The target is a knottin scorpion toxin-like domain-containing protein from asterids: MNPSIMKMFTAMLLVAMCLMANEIGGPMVEARTCETRSHKFKGTCFSDTNCANVCHSEGFPDGKCRGFRRRCFCTRPC

Starting antibody Fv (chains numbered sequentially; H: marks heavy-chain residues, L: light-chain residues, and target residues have no prefix): VH: QVQLVQSGAEVKKPGASVKVSCKAFGYTFTDHEIHWVRQAPGQGLEWVGWINPESGETNYAQKFQGRVTMTRDTSISTAYMELSRLRSDDTAVYYCARAVGTTKYLEIWGQGTMVTVSS VL: DIQMTQSPSSVSASVGDRVTIACRASESILRRLNWYQQRPGKAPQLLIYAAIFLQSGVPSRFSGSGSGTDFTLTINSLQPEDFATYYCQQSLGNPLTFGGGTKLEIK

Predicted starting complex, target first:
Amino acid sequence: MNPSIMKMFTAMLLVAMCLMANEIGGPMVEARTCETRSHKFKGTCFSDTNCANVCHSEGFPDGKCRGFRRRCFCTRPC
Amino acid sequence: QVQLVQSGAEVKKPGASVKVSCKAFGYTFTDHEIHWVRQAPGQGLEWVGWINPESGETNYAQKFQGRVTMTRDTSISTAYMELSRLRSDDTAVYYCARAVGTTKYLEIWGQGTMVTVSS
Amino acid sequence: DIQMTQSPSSVSASVGDRVTIACRASESILRRLNWYQQRPGKAPQLLIYAAIFLQSGVPSRFSGSGSGTDFTLTINSLQPEDFATYYCQQSLGNPLTFGGGTKLEIK
């Protein structure tokens, strides 16, 4: 790898880390998504919106319909 | 890290068009809608619309229907918003933001692009 | 369109105070309410999503509550960096709509 390009990447990473340290939260890294089957959703899941709304009442920030059985899964960053 | 970087400030005359770019870094571009929100000087936030980068599907606030076009180029992870027939009340900072999931919260915002429309 | 009304439009407070900002929707939005902070000259930043969930890296002095039409953002023990404008936004209806904002100023 070209040394000038390496130096530039290193400088950009240091600046990014300094800027993020001065804002709300630390560096933003793409979070994984954890899923669990909804306990409250009844019937076949045809609407991601309806699933998400039920999941909010179960203490999850989001939800979606999944699989050939069309079940509602509640999701959170993990 | 995850971030959105927008194109630079623009000065336009009434009747012209402007095209703002929004380049995504640090995540799979096609996984999340890109929303556009504007803010006139000293004013609040106004939603313009969204684009689904995977499908190219768009949804525009009715106020902008017929004047706004949102596109994307998945090969360079970039979304675009073009606003035509500009008038002075289009002067604003235009933000792109990444929406998350079905709840559609605007998790990560670009730095904003000032568009000034003046004679 | 779903109208979002914030109150107060501005509030003056001291470091260490507890501040409460209200947001009301013109019809039920369930828990589909998000809160943003905007410091002068900066882009908005997400604080709270789905009414009660803190975004990663947001200090625990921030909290959200409410469902249906009435929502509250609370800041416990106000810090100097909290002086900003706060916006609520609903994500149930189309178009997405924001409240008019609440400017939090140092007393």

All structures and binding effects described here are computed rather than measured.

## Variant 1

Q: How do H:Thr103Arg, L:Arg31Asn and L:Phe53Val alter recognition of the target?

A: Predicted recognition worsens sharply from the starting baseline, and no reliable pose emerges. Originally, H:Thr103 hydrogen-bonds to His56, Pro61 and Asp62, L:Arg31 engages His56, and L:Phe53 covers Gly59 through Pro61. Disturbing any of these could be responsible.

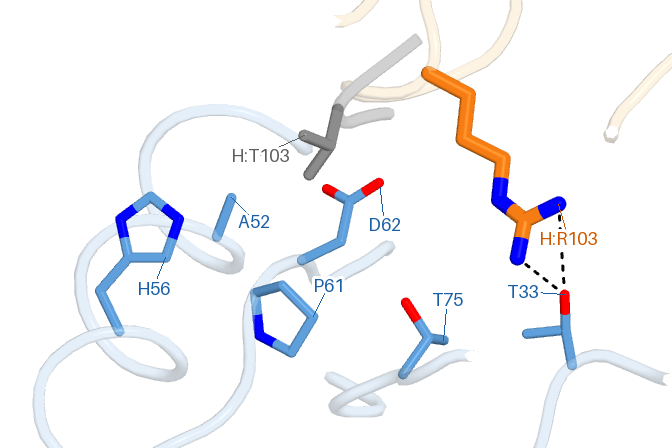
H:Thr103Arg near His56, Pro61 and Asp62, with the old side chain gray, the new orange and target residues blue. In every panel, a dashed line is a polar contact in that particular model; the text counts only contacts that most of the models share.

## Variant 2

Q: Do H:Ser55Asn, L:Arg31Phe and L:Leu92Gly leave binding unchanged?

A: No, predicted binding rises, and this becomes the baseline. L:Phe31 trades a hydrogen bond to the His56 backbone for broader packing along the helix at Ala52, Asn53 and His56. Neither H:Asn55 nor L:Gly92 makes lasting contact, so the ring is a plausible contributor.

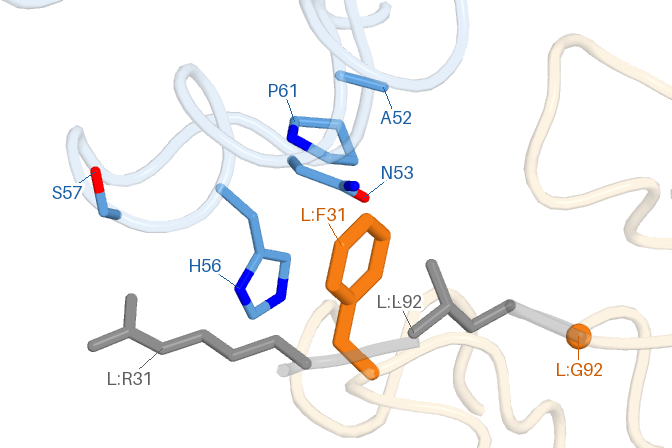
L:Arg31Phe and L:Leu92Gly, shown with Ala52, Asn53 and His56.

## Variant 3

Q: Suppose H:Tyr105Arg is introduced. What happens to binding?

A: It is predicted to improve, and the mutation is kept. Both side chains only graze Pro77, and light-chain contacts with Glu23 and Ile24 disappear, so the contacts do not explain the gain.

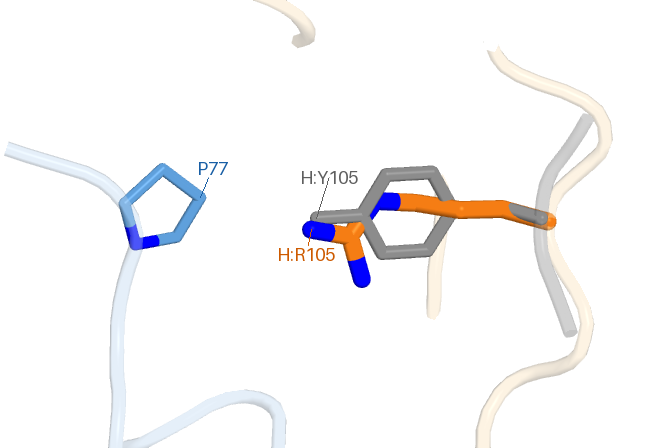
H:Tyr105Arg beside Pro77.

## Variant 4

Q: How does L:Phe31Arg alter recognition?

A: Modelled recognition becomes far worse, so L:Phe31 stays. Arginine still rests against His56 but loses Asn53, and the pose shifts. In this background, a ring seems to suit the helix better than another positive charge beside L:Arg32.

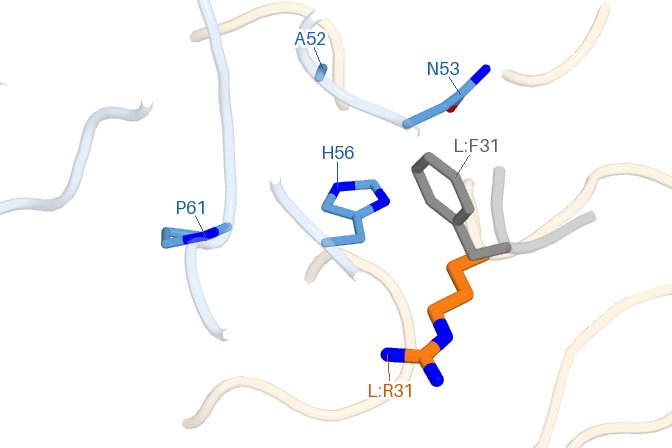
L:Phe31Arg near Asn53 and His56.

## Variant 5

Q: Does L:Arg32Phe leave binding unchanged?

A: No, predicted binding falls steeply, with no dependable pose. The baseline's L:Arg32 hydrogen-bonds to Asn53 and the Thr49 backbone. A phenyl ring cannot do this, which may matter here.

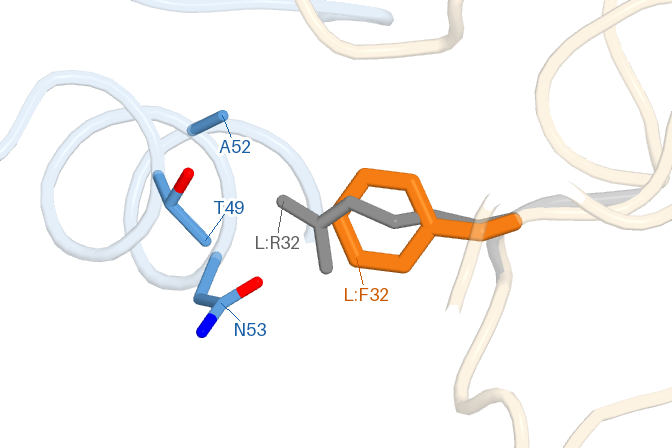
L:Arg32Phe overlaid on the baseline pose, near Thr49, Ala52 and Asn53.

## Variant 6

Q: Suppose the binder carries H:Thr102Ser. What happens to binding?

A: It is expected to weaken greatly, and the pose is uncertain. H:Thr102, in CDR-H3, fits against Asp48 and Asp62 and hydrogen-bonds to the latter. Serine keeps the hydroxyl but lacks the methyl, suggesting that this group supplies packing or steadies the loop.

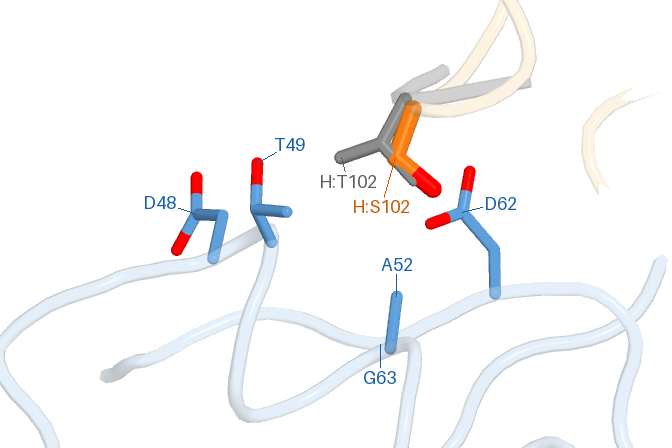
H:Thr102Ser overlaid on the baseline pose, near Asp48 and Asp62.

## Variant 7

Q: How does H:Ile108Val affect recognition?

A: Predicted recognition deteriorates badly, leaving no trustworthy pose. H:Ile108 in CDR-H3 lies against Pro27 in a target loop. Valine is also hydrophobic, but may be too short to fill that space.

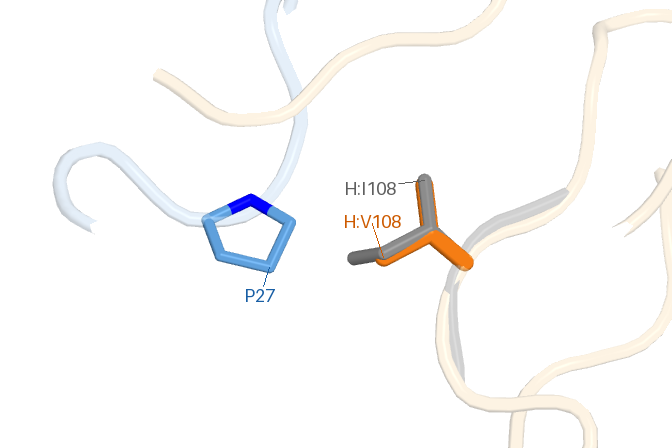
H:Ile108Val overlaid on the baseline pose, beside Pro27.

## Variant 8

Q: Is binding unchanged by H:Glu107Asp?

A: No, computed binding goes up, giving a new baseline. Glutamate has no stable contact, while the shorter aspartate brushes Met28. Neighbouring H:Ile108 switches from Pro27 to Met28, and L:Gln37 meets Ile24, so the benefit may be indirect.

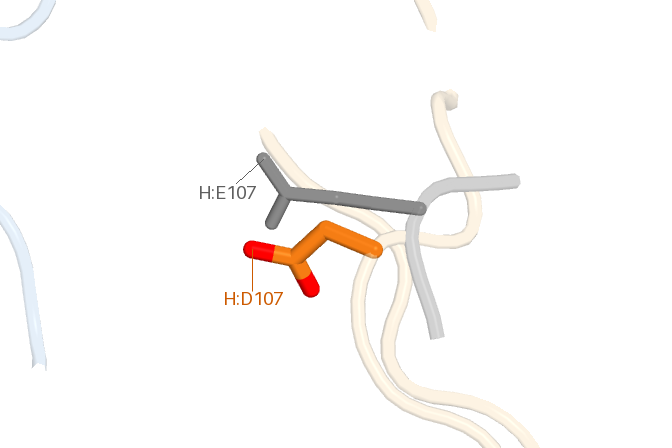
H:Glu107Asp, with no target residue close enough to draw.

## Variant 9

Q: Suppose L:Arg32Phe is made on this baseline. What happens?

A: Predicted binding again weakens greatly, without a reliable pose. L:Arg32 still bonds to Thr49 and Asn53 in the baseline, and H:Asp107 apparently cannot offset their loss.

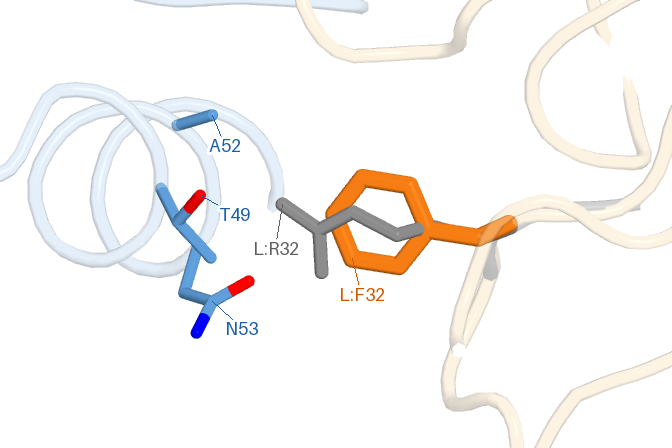
L:Arg32Phe overlaid on the baseline pose, near Thr49 and Asn53.

## Variant 10

Q: How do H:Arg98His, H:Thr102Ser and L:Phe31Tyr alter recognition?

A: Modelled recognition is much poorer, and the pose is unresolved. Shorter, mostly neutral histidine probably forfeits the H:Arg98 salt bridge to Glu30, while tyrosine adds a hydroxyl near the helix. However, H:Thr102Ser is damaging alone, so neither can be judged separately.

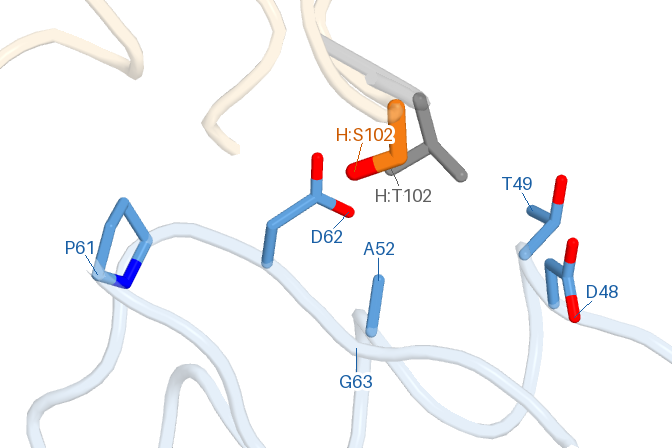
H:Thr102Ser overlaid on the baseline pose, near Asp48, Ala52 and Asp62.

## Variant 11

Q: Do H:Thr103Ser, L:Arg32Tyr and L:Ile52Arg leave binding unchanged?

A: No, predicted binding goes down. L:Tyr32 keeps the hydrogen bond to Asn53 but not to Thr49, and H:Ser103 loses a faint touch on Pro61 and Asp62. L:Arg52 newly packs against His56 and bonds to its backbone, apparently without making up the difference.

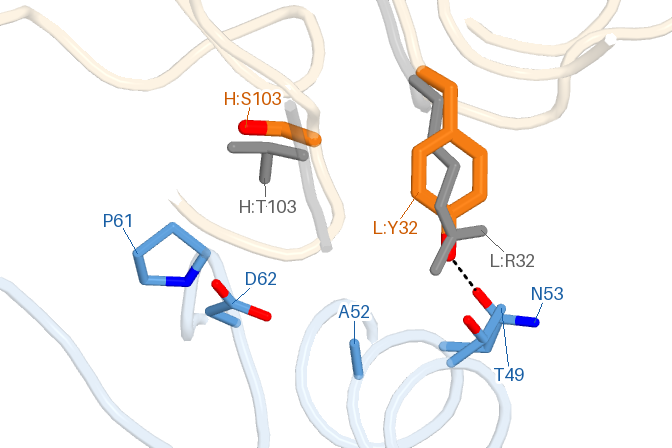
L:Arg32Tyr and H:Thr103Ser with Thr49, Asn53, Pro61 and Asp62.

## Variant 12

Q: Suppose H:Asp107Glu, H:Ile108Val and L:Arg32Lys are combined. What happens to binding?

A: It is predicted to drop sharply. Lysine preserves the charge but loses the hydrogen bonds to Thr49 and Asn53, suggesting that charge alone is insufficient. Both new heavy-chain residues contact Met28, yet each is disfavoured in an earlier comparison and may share the blame.

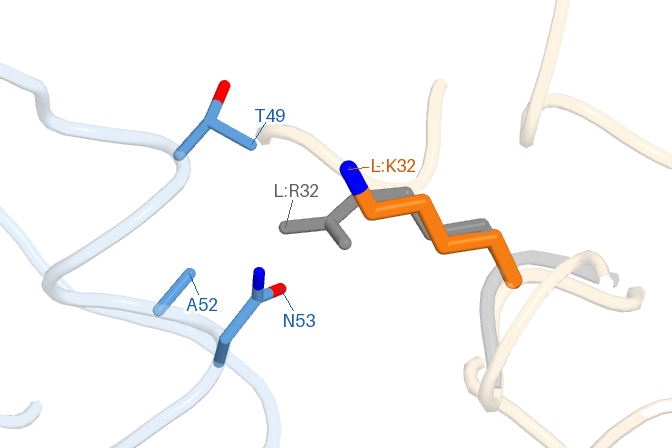
L:Arg32Lys near Thr49 and Asn53.

## Variant 13

Q: How do L:Phe31Met, L:Gly93Asn and L:Leu96Phe change recognition?

A: Computed recognition worsens greatly, with no credible pose. Flexible methionine may not reproduce the ring's fit against Asn53 and His56. The CDR-L3 positions have no persistent target contact in the baseline, though larger residues there could distort the loop.

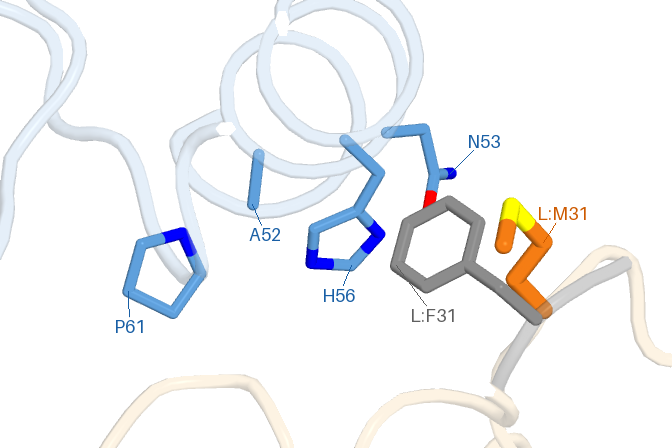
L:Phe31Met near Asn53 and His56.

## Variant 14

Q: Is binding the same after H:Gly101Arg, L:Ala50Val and L:Phe53Leu?

A: No, predicted binding declines, and the binder sits differently. L:Val50 adds packing against His56, but H:Arg101 finds no steady partner, and L:Leu53 only skims His56 and Pro61. Losing the aromatic cover over Gly59, Phe60 and Pro61 is one possible cause.

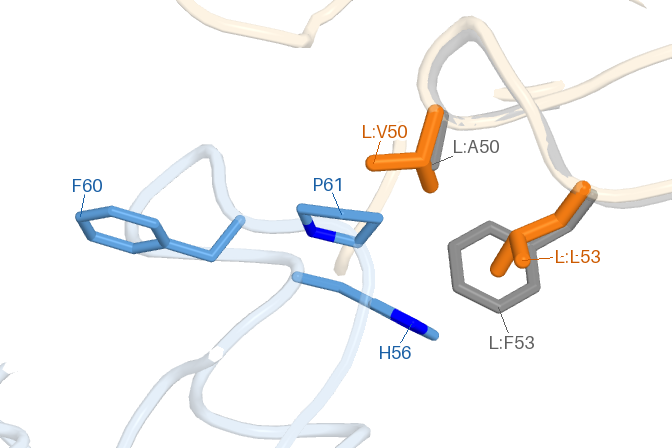
L:Phe53Leu and L:Ala50Val near His56, Phe60 and Pro61, with the old binder overlaid on the new pose.

## Variant 15

Q: Suppose H:Thr102Ser, H:Thr103Leu and L:Phe31Ser are introduced. What follows?

A: Binding is expected to be far weaker, and no pose is convincing. Besides the unfavourable H:Thr102Ser, this variant removes a hydroxyl near Asp62 and the ring against Asn53 and His56. Their effects cannot be separated.

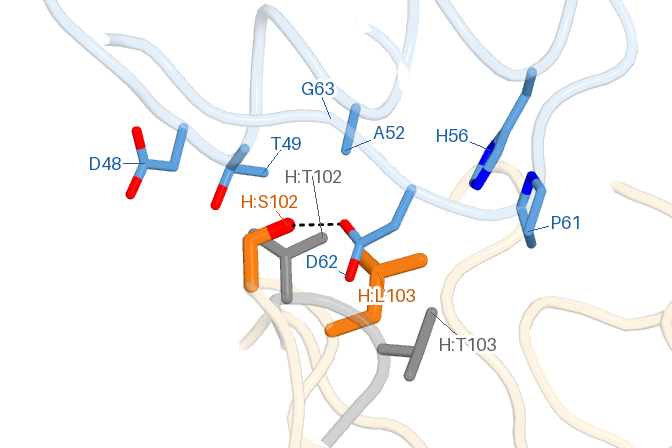
H:Thr102Ser and H:Thr103Leu with Asp48, Pro61 and Asp62.

## Variant 16

Q: How do L:Phe31Arg, L:Arg32Phe and L:Gly92Leu alter recognition?

A: Predicted recognition improves, and all three enter the baseline. L:Phe32 lies across Thr49, Ala52 and His56, L:Arg31 bonds to the His56 backbone, and L:Leu92 grazes Thr49. H:Thr103 also gains hydrogen bonds to Asp62.

Each CDR-L1 mutation fares badly alone, so context matters. The loop may favour one aromatic residue paired with one arginine, although L:Leu92 could also help.

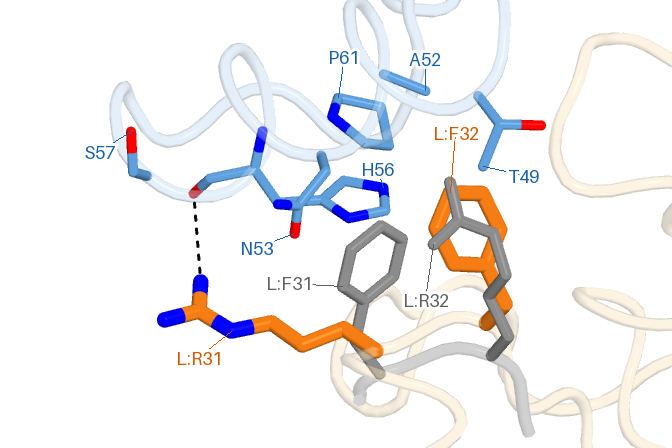
L:Arg32Phe and L:Phe31Arg with Thr49, Ala52 and His56.

## Variant 17

Q: Do H:Gly26Arg, H:Thr102Val and L:Ala50Val leave binding unchanged?

A: No, modelled binding falls steeply, without a dependable pose. Valine mimics the shape of H:Thr102 but lacks the hydroxyl that bonds to the Gly63 backbone. Added bulk at H:Gly26, near Glu30, or L:Ala50, against His56 and Pro61, may also interfere.

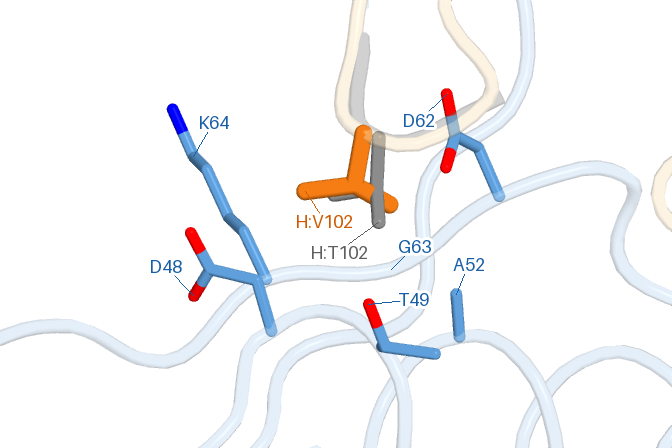
H:Thr102Val overlaid on the baseline pose, near Asp48, Asp62 and Gly63.

## The best design

Variant 16 ranks highest, with far better predicted binding than the start and a confidently modelled interface: VH: QVQLVQSGAEVKKPGASVKVSCKAFGYTFTDHEIHWVRQAPGQGLEWVGWINPENGETNYAQKFQGRVTMTRDTSISTAYMELSRLRSDDTAVYYCARAVGTTKRLDIWGQGTMVTVSS VL: DIQMTQSPSSVSASVGDRVTIACRASESILRFLNWYQQRPGKAPQLLIYAAIFLQSGVPSRFSGSGSGTDFTLTINSLQPEDFATYYCQQSLGNPLTFGGGTKLEIK

It differs from the start by H:Ser55Asn, H:Tyr105Arg, H:Glu107Asp and L:Arg32Phe.

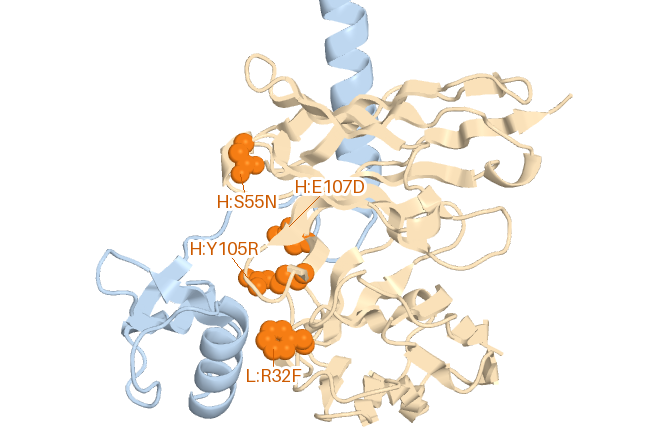
The final complex, with the target pale blue, the binder pale orange and side chains that differ from the start as orange spheres.

## What this target wants

Along the helix from Thr49 to His56, the predictions favour an aromatic ring for packing beside an arginine for hydrogen bonding, best as L:Arg31 and L:Phe32 with L:Leu92 present. Around Asp62, they favour small, branched hydroxyl residues at H:Thr102 and, less certainly, H:Thr103, plus H:Arg105, which forms a salt bridge to Asp62 in the final model.

At Met28, they favour hydrophobic H:Ile108 beside the short H:Asp107. H:Val2 also holds Met28, H:Arg98 pairs with Glu30, and small L:Ala50 and aromatic L:Phe53 cover Pro61, though no variant isolates these positions.

The predictions argue against trimming H:Thr102 or H:Ile108, and against placing two arginines or two phenylalanines at L:31 and L:32. Those neighbours are best chosen together.